The target was a Sel1 repeat family protein, possibly a single domain of it.

Target sequence: MARFEINNAEHAGMGPQTITSDVFFQMGINHSIGRGVPADMVAAHMWFNLAAAQGNREAIRYRQEISQEMSASEIAEAQRHAREWLYRH

Starting nanobody, numbered sequentially along the chain: EVQLVESGGGLVKPGGSLRLSCAASGFTGSNRIMAWFRQAPGKEREFVSAIFPLGGTEYADSVKGRFTISRDNAKNSLYLQMNSLRAEDTAVYYCARFRKSSSSDWSDSKLYWGQGTLVTVSS

Structure prediction before any mutation:
Amino acid sequence: MARFEINNAEHAGMGPQTITSDVFFQMGINHSIGRGVPADMVAAHMWFNLAAAQGNREAIRYRQEISQEMSASEIAEAQRHAREWLYRH
Amino acid sequence: EVQLVESGGGLVKPGGSLRLSCAASGFTGSNRIMAWFRQAPGKEREFVSAIFPLGGTEYADSVKGRFTISRDNAKNSLYLQMNSLRAEDTAVYYCARFRKSSSSDWSDSKLYWGQGTLVTVSS
């Protein structure tokens, strides 16, 4: 007797977002809430900027969320860090 | 003076439910990120759930589908509905609130923490 149904579930693919943008998004979340790293809104915003540049729409939403916690100078710093990251990579 | 006071912890059997509350007082301004963390005996404090100012929520993988975070801005209160509790959920649960930074210098001292409420899941 063949057993096929379990194997089909294992072939379900990931969603349409790229793995790179998902990694950037998770780094933004982790820095927003201090999960596994110290909480750091500038770092979080930087990672959401990089994820958003890859088309991650959740990163756009959470960037708005954390901007409520940030000064204009912190947001500018996060934008600068994202540009610097892109120059190096 | 700013305060966060947790309540609602207790002893519950596996499969049971509890609702934790966190009363916030002394804070001014708009909503901030608020979160639940927990610390089991002999372990480091770990993230459980967060709610963001515009309503976004995040959950640790170990609690997704079982726990629900919510906030009542009129009462300045944060809640955690915990269903389908397991022995590994036993911990002291802490409410945390982010304070708005006036600089880019972040540290754990920029979070406000409550005193904790004990949840014990045991037969």
């Amino acid at each position: 007797m063949a057993r096929f149904e379990i194997n089909n579930a294992e072939h379900a693919g990931m969603g349409p977002q790229t793995i790179t943008s998902d990694v950037f998004f998770q780094m933004g979340i982790n820095h927003s809430i201090g999960r596994g790293v110290p909480a750091d809104m500038v770092a979080a915003h930087m990672w959401f900027n990089l994820a958003a540049a890859q088309g991650n729409r959740e990163a756009i939403r959470y960037r708005q969320e954390i901007s409520q916690e940030m000064s204009a100078s912190e947001i500018a710093e996060a934008q600068r860090h994202a540009r610097e990251w892109l120059y190096r990579h | 003076e700013v305060q966060l006071v947790e309540s609602g912890g207790g002893l519950v059997k596996p499969g049971g439910s509890l609702r934790l509350s966190c009363a916030a007082s002394g804070f001014t301004g708009s909503n901030r990120i608020m979160a639940w963390f927990r610390q089991a005996p002999g372990k480091e404090r770990e993230f459980v759930s967060a709610i963001f100012p515009l309503g976004g929520t995040e959950y640790a993988d170990s609690v997704k589908g079982r726990f629900t975070i919510s906030r009542d801005n009129a009462k300045n209160s944060l809640y955690l509905q915990m269903n389908s509790l397991r022995a590994e959920d036993t911990a002291v649960y802490y409410c945390a609130r982010f304070r708005k930074s006036s600089s880019s210098d972040w540290s754990d001292s920029k979070l406000y923490w409550g005193q904790g409420t004990l949840v014990t899941v045991s037969s």

All structures and outcomes here were predicted computationally, and none was measured in an experiment.

## S103H

Relative to the starting design, S103H in CDR3 made the predicted interaction with the target weaker. The serine had only grazed target E74, and with histidine there the nanobody could not be placed on the target with confidence. So slight an original contact did not explain the loss. The starting sequence remained the working design.

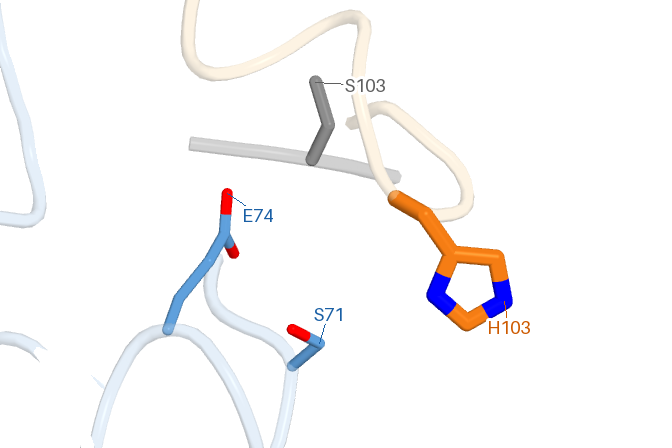
S103H beside target S71 and E74, with the old side chain in gray, the new one in orange and target residues in blue. Throughout, dashed lines are the polar contacts of just the one model drawn; the text follows the consensus of the predictions, so the two can differ.

## F52V

F52V in CDR2 was predicted to be highly unfavorable for binding and was dropped. The phenylalanine had rested against a broad helical patch made of target S32, I33, Y62, E65 and I66, whereas the valine variant gave no reliable bound structure. Valine is also hydrophobic, but it was probably too short to span the surface that the ring had covered.

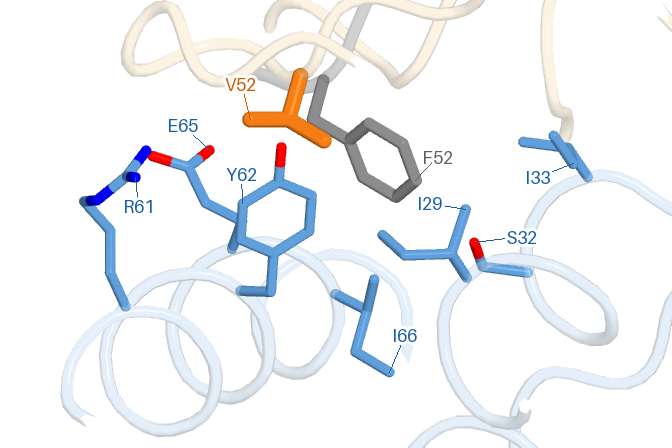
F52V among target I29, S32, I33, R61, Y62, E65 and I66.

## N31F

N31F in CDR1 greatly weakened modelled binding and was not kept. The asparagine had made only marginal contact with target E69, and the variant's position on the target was uncertain. A large nonpolar ring may have been hard to accommodate beside that acidic residue, but the contacts gave no clear cause.

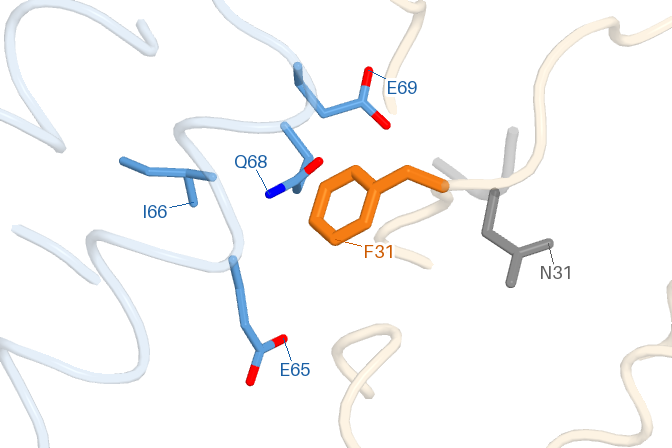
N31F with target E65, I66, Q68 and E69.

## L54V

With L54V in CDR2, the predicted grip on the target was far looser than before, so leucine stayed. It had lain against target Q64 and E65 while its backbone hydrogen-bonded to E65. No dependable binding mode emerged with valine, which is shorter and branches closer to the backbone. The site may have depended on leucine's shape as well as its hydrophobicity.

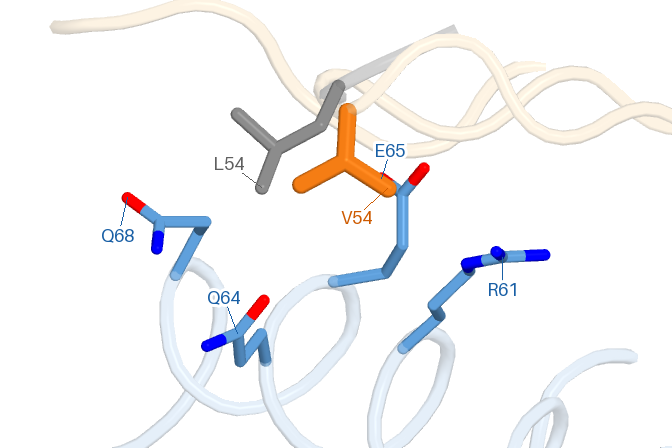
L54V laid onto the earlier design's pose, with target R61, Q64, E65 and Q68.

## E58M

Variant E58M, in CDR2, showed a large gain in computed affinity and became the working design. The glutamate had contacted target I29 and Y62 and formed a hydrogen bond to Y62. Methionine gave up that bond, kept the packing against both residues and also reached target F25.

These helical target residues offered a largely hydrophobic surface. A carboxylate is costly to remove from water, so a flexible, nonpolar side chain probably suited the patch well enough to outweigh the lost hydrogen bond.

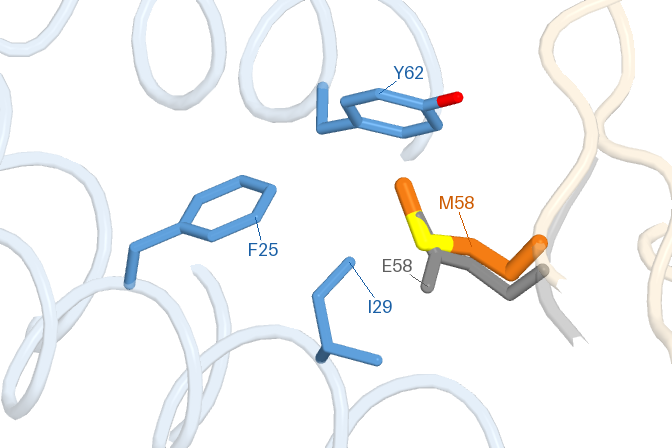
E58M beside target F25, I29 and Y62.

## F52Y

When F52Y was added in CDR2, the predicted strength of binding grew. Tyrosine preserved the ring's packing against target Y62, E65 and I66, while packing against target S32 and I33 gave way to a hydrogen bond with S32. Together with the valine result, this suggested that the site favored an aromatic ring and had a polar partner within reach of an added hydroxyl. The working design now carried E58M and F52Y.

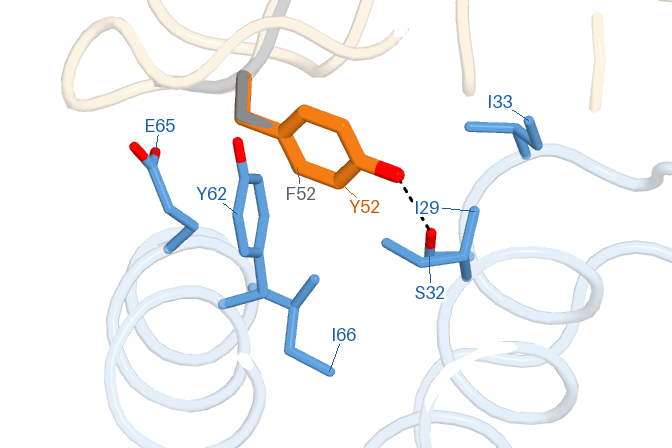
F52Y among target I29, S32, I33, Y62, E65 and I66.

## L54F

Compared with the working design, L54F in CDR2 made the modelled interaction much weaker and was discarded. Leucine by now lay against target Q64, E65 and Q68, with its backbone still bonded to E65. The phenylalanine variant had no trustworthy placement. Since a smaller and a larger hydrophobic residue had both fared badly, a specific fit along this target helix seemed likely.

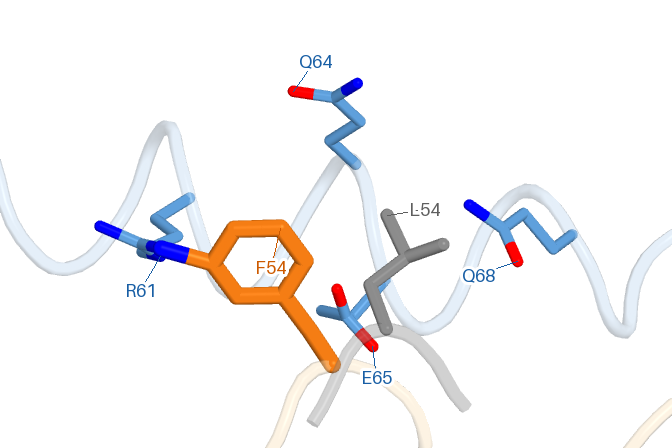
L54F with target R61, Q64, E65 and Q68.

## A50I

A50I in CDR2 was strongly unfavorable for predicted binding, and alanine was retained. Its methyl group had just brushed target I33. A larger hydrophobic group can sometimes extend such a contact, but here no convincing complex was obtained. Isoleucine may have crowded the target or neighboring nanobody side chains, although the contacts could not establish this.

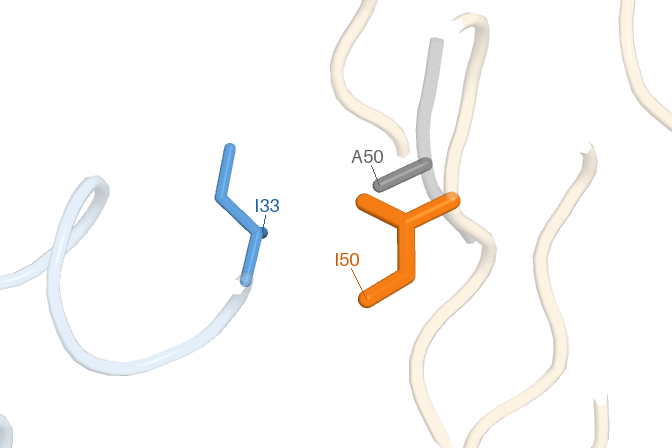
A50I next to target I33.

## G56I

G56I in CDR2 weakened computed binding and was not carried forward. Isoleucine kept the backbone hydrogen bond that glycine had made to target E65 and added packing against target R61, Y62 and E65. Elsewhere, however, the nanobody lost the backbone hydrogen bonds from G55 to target E65 and from T57 to target Y62, along with the contact between M58 and target F25. Making room for the side chain apparently shifted the loop, costing more than the new packing provided.

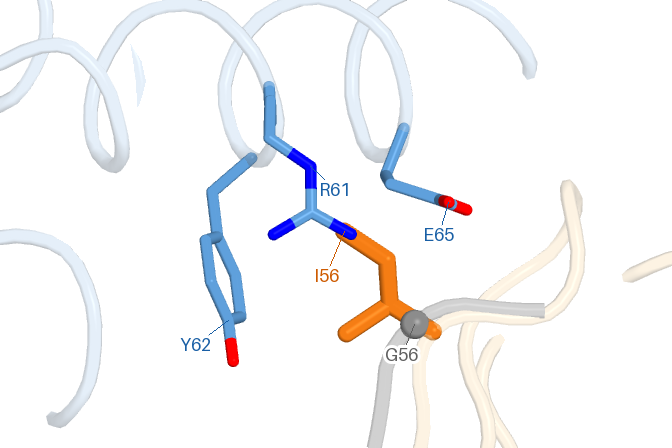
G56I beside target R61, Y62 and E65.

## G55M

The G55M variant, also altered in CDR2, was expected to hold the target far more loosely than the working design did, and it was set aside. Glycine had hydrogen-bonded through its backbone to target E65, while methionine left the bound arrangement unresolved. Glycine can adopt backbone angles that strain other residues, so the replacement may have disturbed the loop shape that presented this bond.

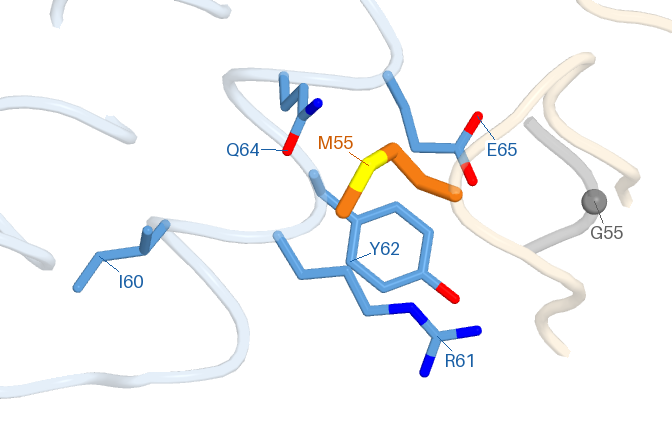
G55M superposed on the earlier design's pose, with target I60, R61, Y62, Q64 and E65.

## I33T

Variant I33T, in the nanobody's CDR1, showed a loss in predicted affinity and was not adopted. In the working design, the isoleucine had nestled against target S32 and M41. Threonine instead made backbone and side-chain hydrogen bonds to target E69, and nanobody W106 lost its hydrogen bond to target E74. The new polar contacts, which had to compete with water, probably did not repay the lost packing and the change at CDR3.

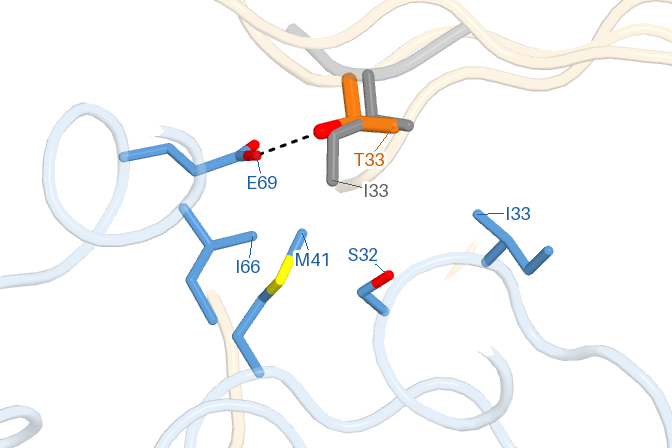
Nanobody I33T with target S32, I33, M41, I66 and E69.

## F98H

For the F98H variant in CDR3, the modelled strength of binding shrank sharply, so phenylalanine stayed. It had covered target A39, in a loop, and M41, in a helix. Histidine retained only the M41 contact. Nanobody I33 also came away from target M41, and the bond from nanobody W106 to target E74 disappeared. The smaller, more polar ring seemed a poor match for this nonpolar patch and may have loosened the packing around it.

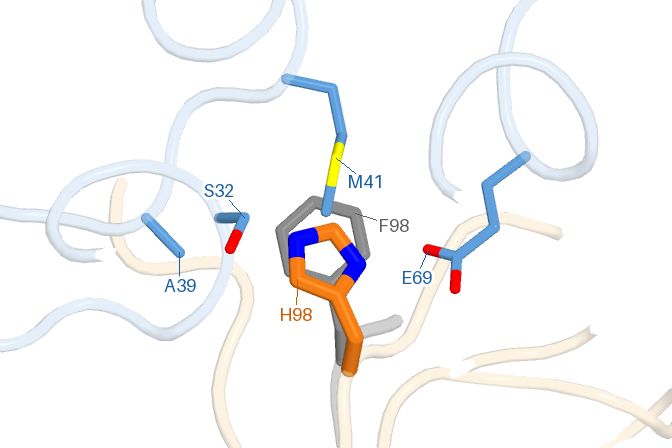
F98H with target S32, A39, M41 and E69.

## G56H

Relative to the working design, G56H in CDR2 made the predicted interaction far weaker and was rejected. Histidine preserved glycine's backbone hydrogen bond to target E65, added a side-chain bond to the same residue and leaned against target Y62 and E65. These contacts did not account for the result. Both isoleucine and histidine had gained local contacts yet fared worse, which suggested that a side chain here strained or crowded the loop.

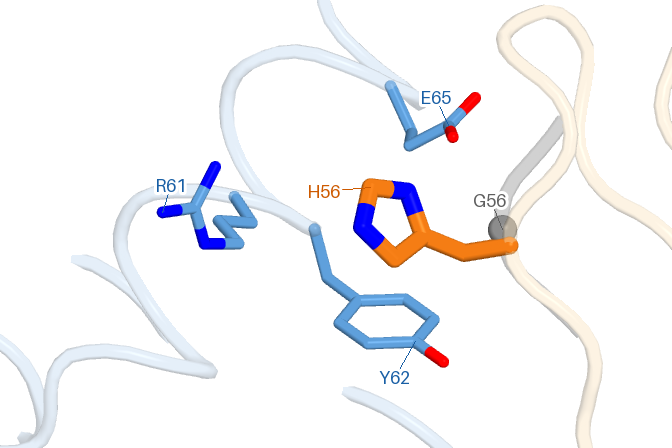
G56H beside target R61, Y62 and E65.

## P53G

P53G in CDR2 was very unfavorable for computed binding, and proline was kept. Its ring had sat against target E65, Q68 and E69. Glycine replaced that packing with a backbone hydrogen bond to E65, and nanobody M58 lost contact with target F25. Proline probably supplied both a compact packing surface and a backbone restraint that helped position the rest of CDR2.

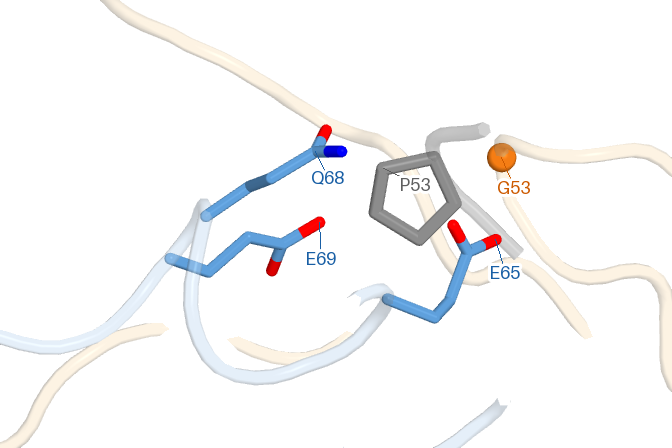
P53G with target E65, Q68 and E69.

## P53D

P53D, at the same CDR2 position, severely weakened predicted binding and was also dropped. Where proline had fitted against target E65, Q68 and E69, aspartate yielded no well-defined complex. As with glycine, losing the ring's shape and rigidity was a plausible cause. A negative charge near the target's glutamates may have added repulsion.

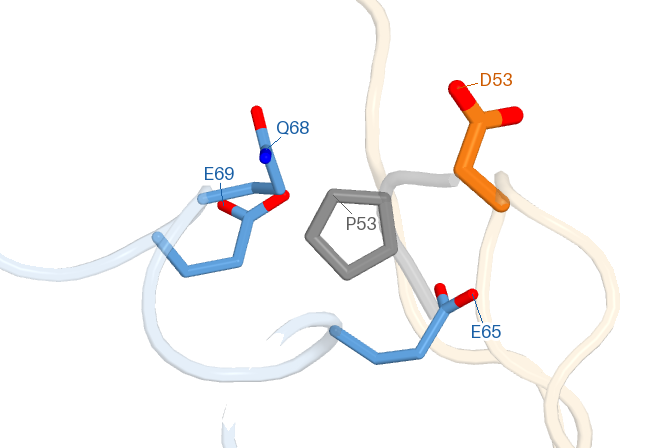
P53D with target E65, Q68 and E69.

## L54K

With L54K in CDR2, the modelled grip was much looser than before, and the working design was unchanged. Lysine kept the backbone bond to target E65 and the packing against E65 and Q68, but lost leucine's contact with target Q64. Nanobody S109 gained a contact with target A39, while nanobody P53 parted from target Q68 and nanobody W106 lost its bond to target E74.

Despite its positive charge, lysine formed no salt bridge with target E65. Taken with the valine and phenylalanine results, this pointed to a preference for leucine's particular size and branching.

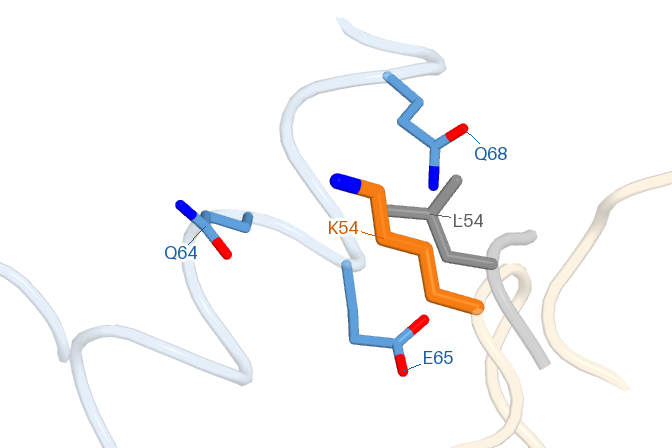
L54K beside target Q64, E65 and Q68.

## The final design

The best design overall carried E58M and F52Y. It was predicted to bind far better than the starting nanobody, and its interface was modelled with confidence.

Final sequence: EVQLVESGGGLVKPGGSLRLSCAASGFTGSNRIMAWFRQAPGKEREFVSAIYPLGGTMYADSVKGRFTISRDNAKNSLYLQMNSLRAEDTAVYYCARFRKSSSSDWSDSKLYWGQGTLVTVSS

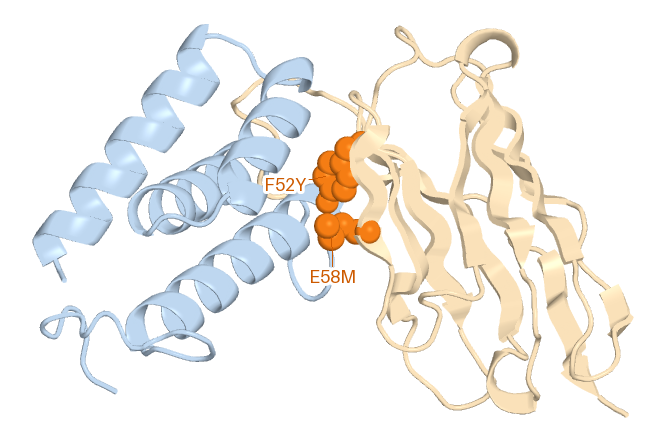
The whole final complex, with the target in pale blue, the nanobody in pale orange and the F52Y and E58M side chains as orange spheres.

## What the target favored in a binder

The predictions favored an interface centered on CDR2, laid against the target's helical surface. At binder position 58 they preferred nonpolar methionine to glutamate against target F25, I29 and Y62. At position 52 they preferred an aromatic ring over target Y62, E65 and I66, best with a hydroxyl able to reach target S32. They also favored keeping binder P53, L54, G55 and G56, probably because this run of rigid proline, well-fitted leucine and glycines presented the backbone for hydrogen bonding to target E65.

Outside CDR2, the predictions favored hydrophobic binder residues I33 and F98 around target M41. The final interface also included binder F47 against target I33 and R35, a salt bridge from binder R32 to target E69, a hydrogen bond from binder K100 to the backbone of that glutamate, and binder W106 against target V42 and E74. These supporting positions were never varied, so their preferences remained unknown.

The predictions argued against placing bulky side chains on the CDR2 glycines, replacing the proline or leucine before them, shrinking the ring at binder position 52, or making positions 33 and 98 more polar. Enlarging binder N31, A50 or S103, each in only light contact with the target, was also unfavorable. Added contacts alone were a poor guide: the predicted gains came from replacements of similar size whose chemistry appeared better matched to the facing surface.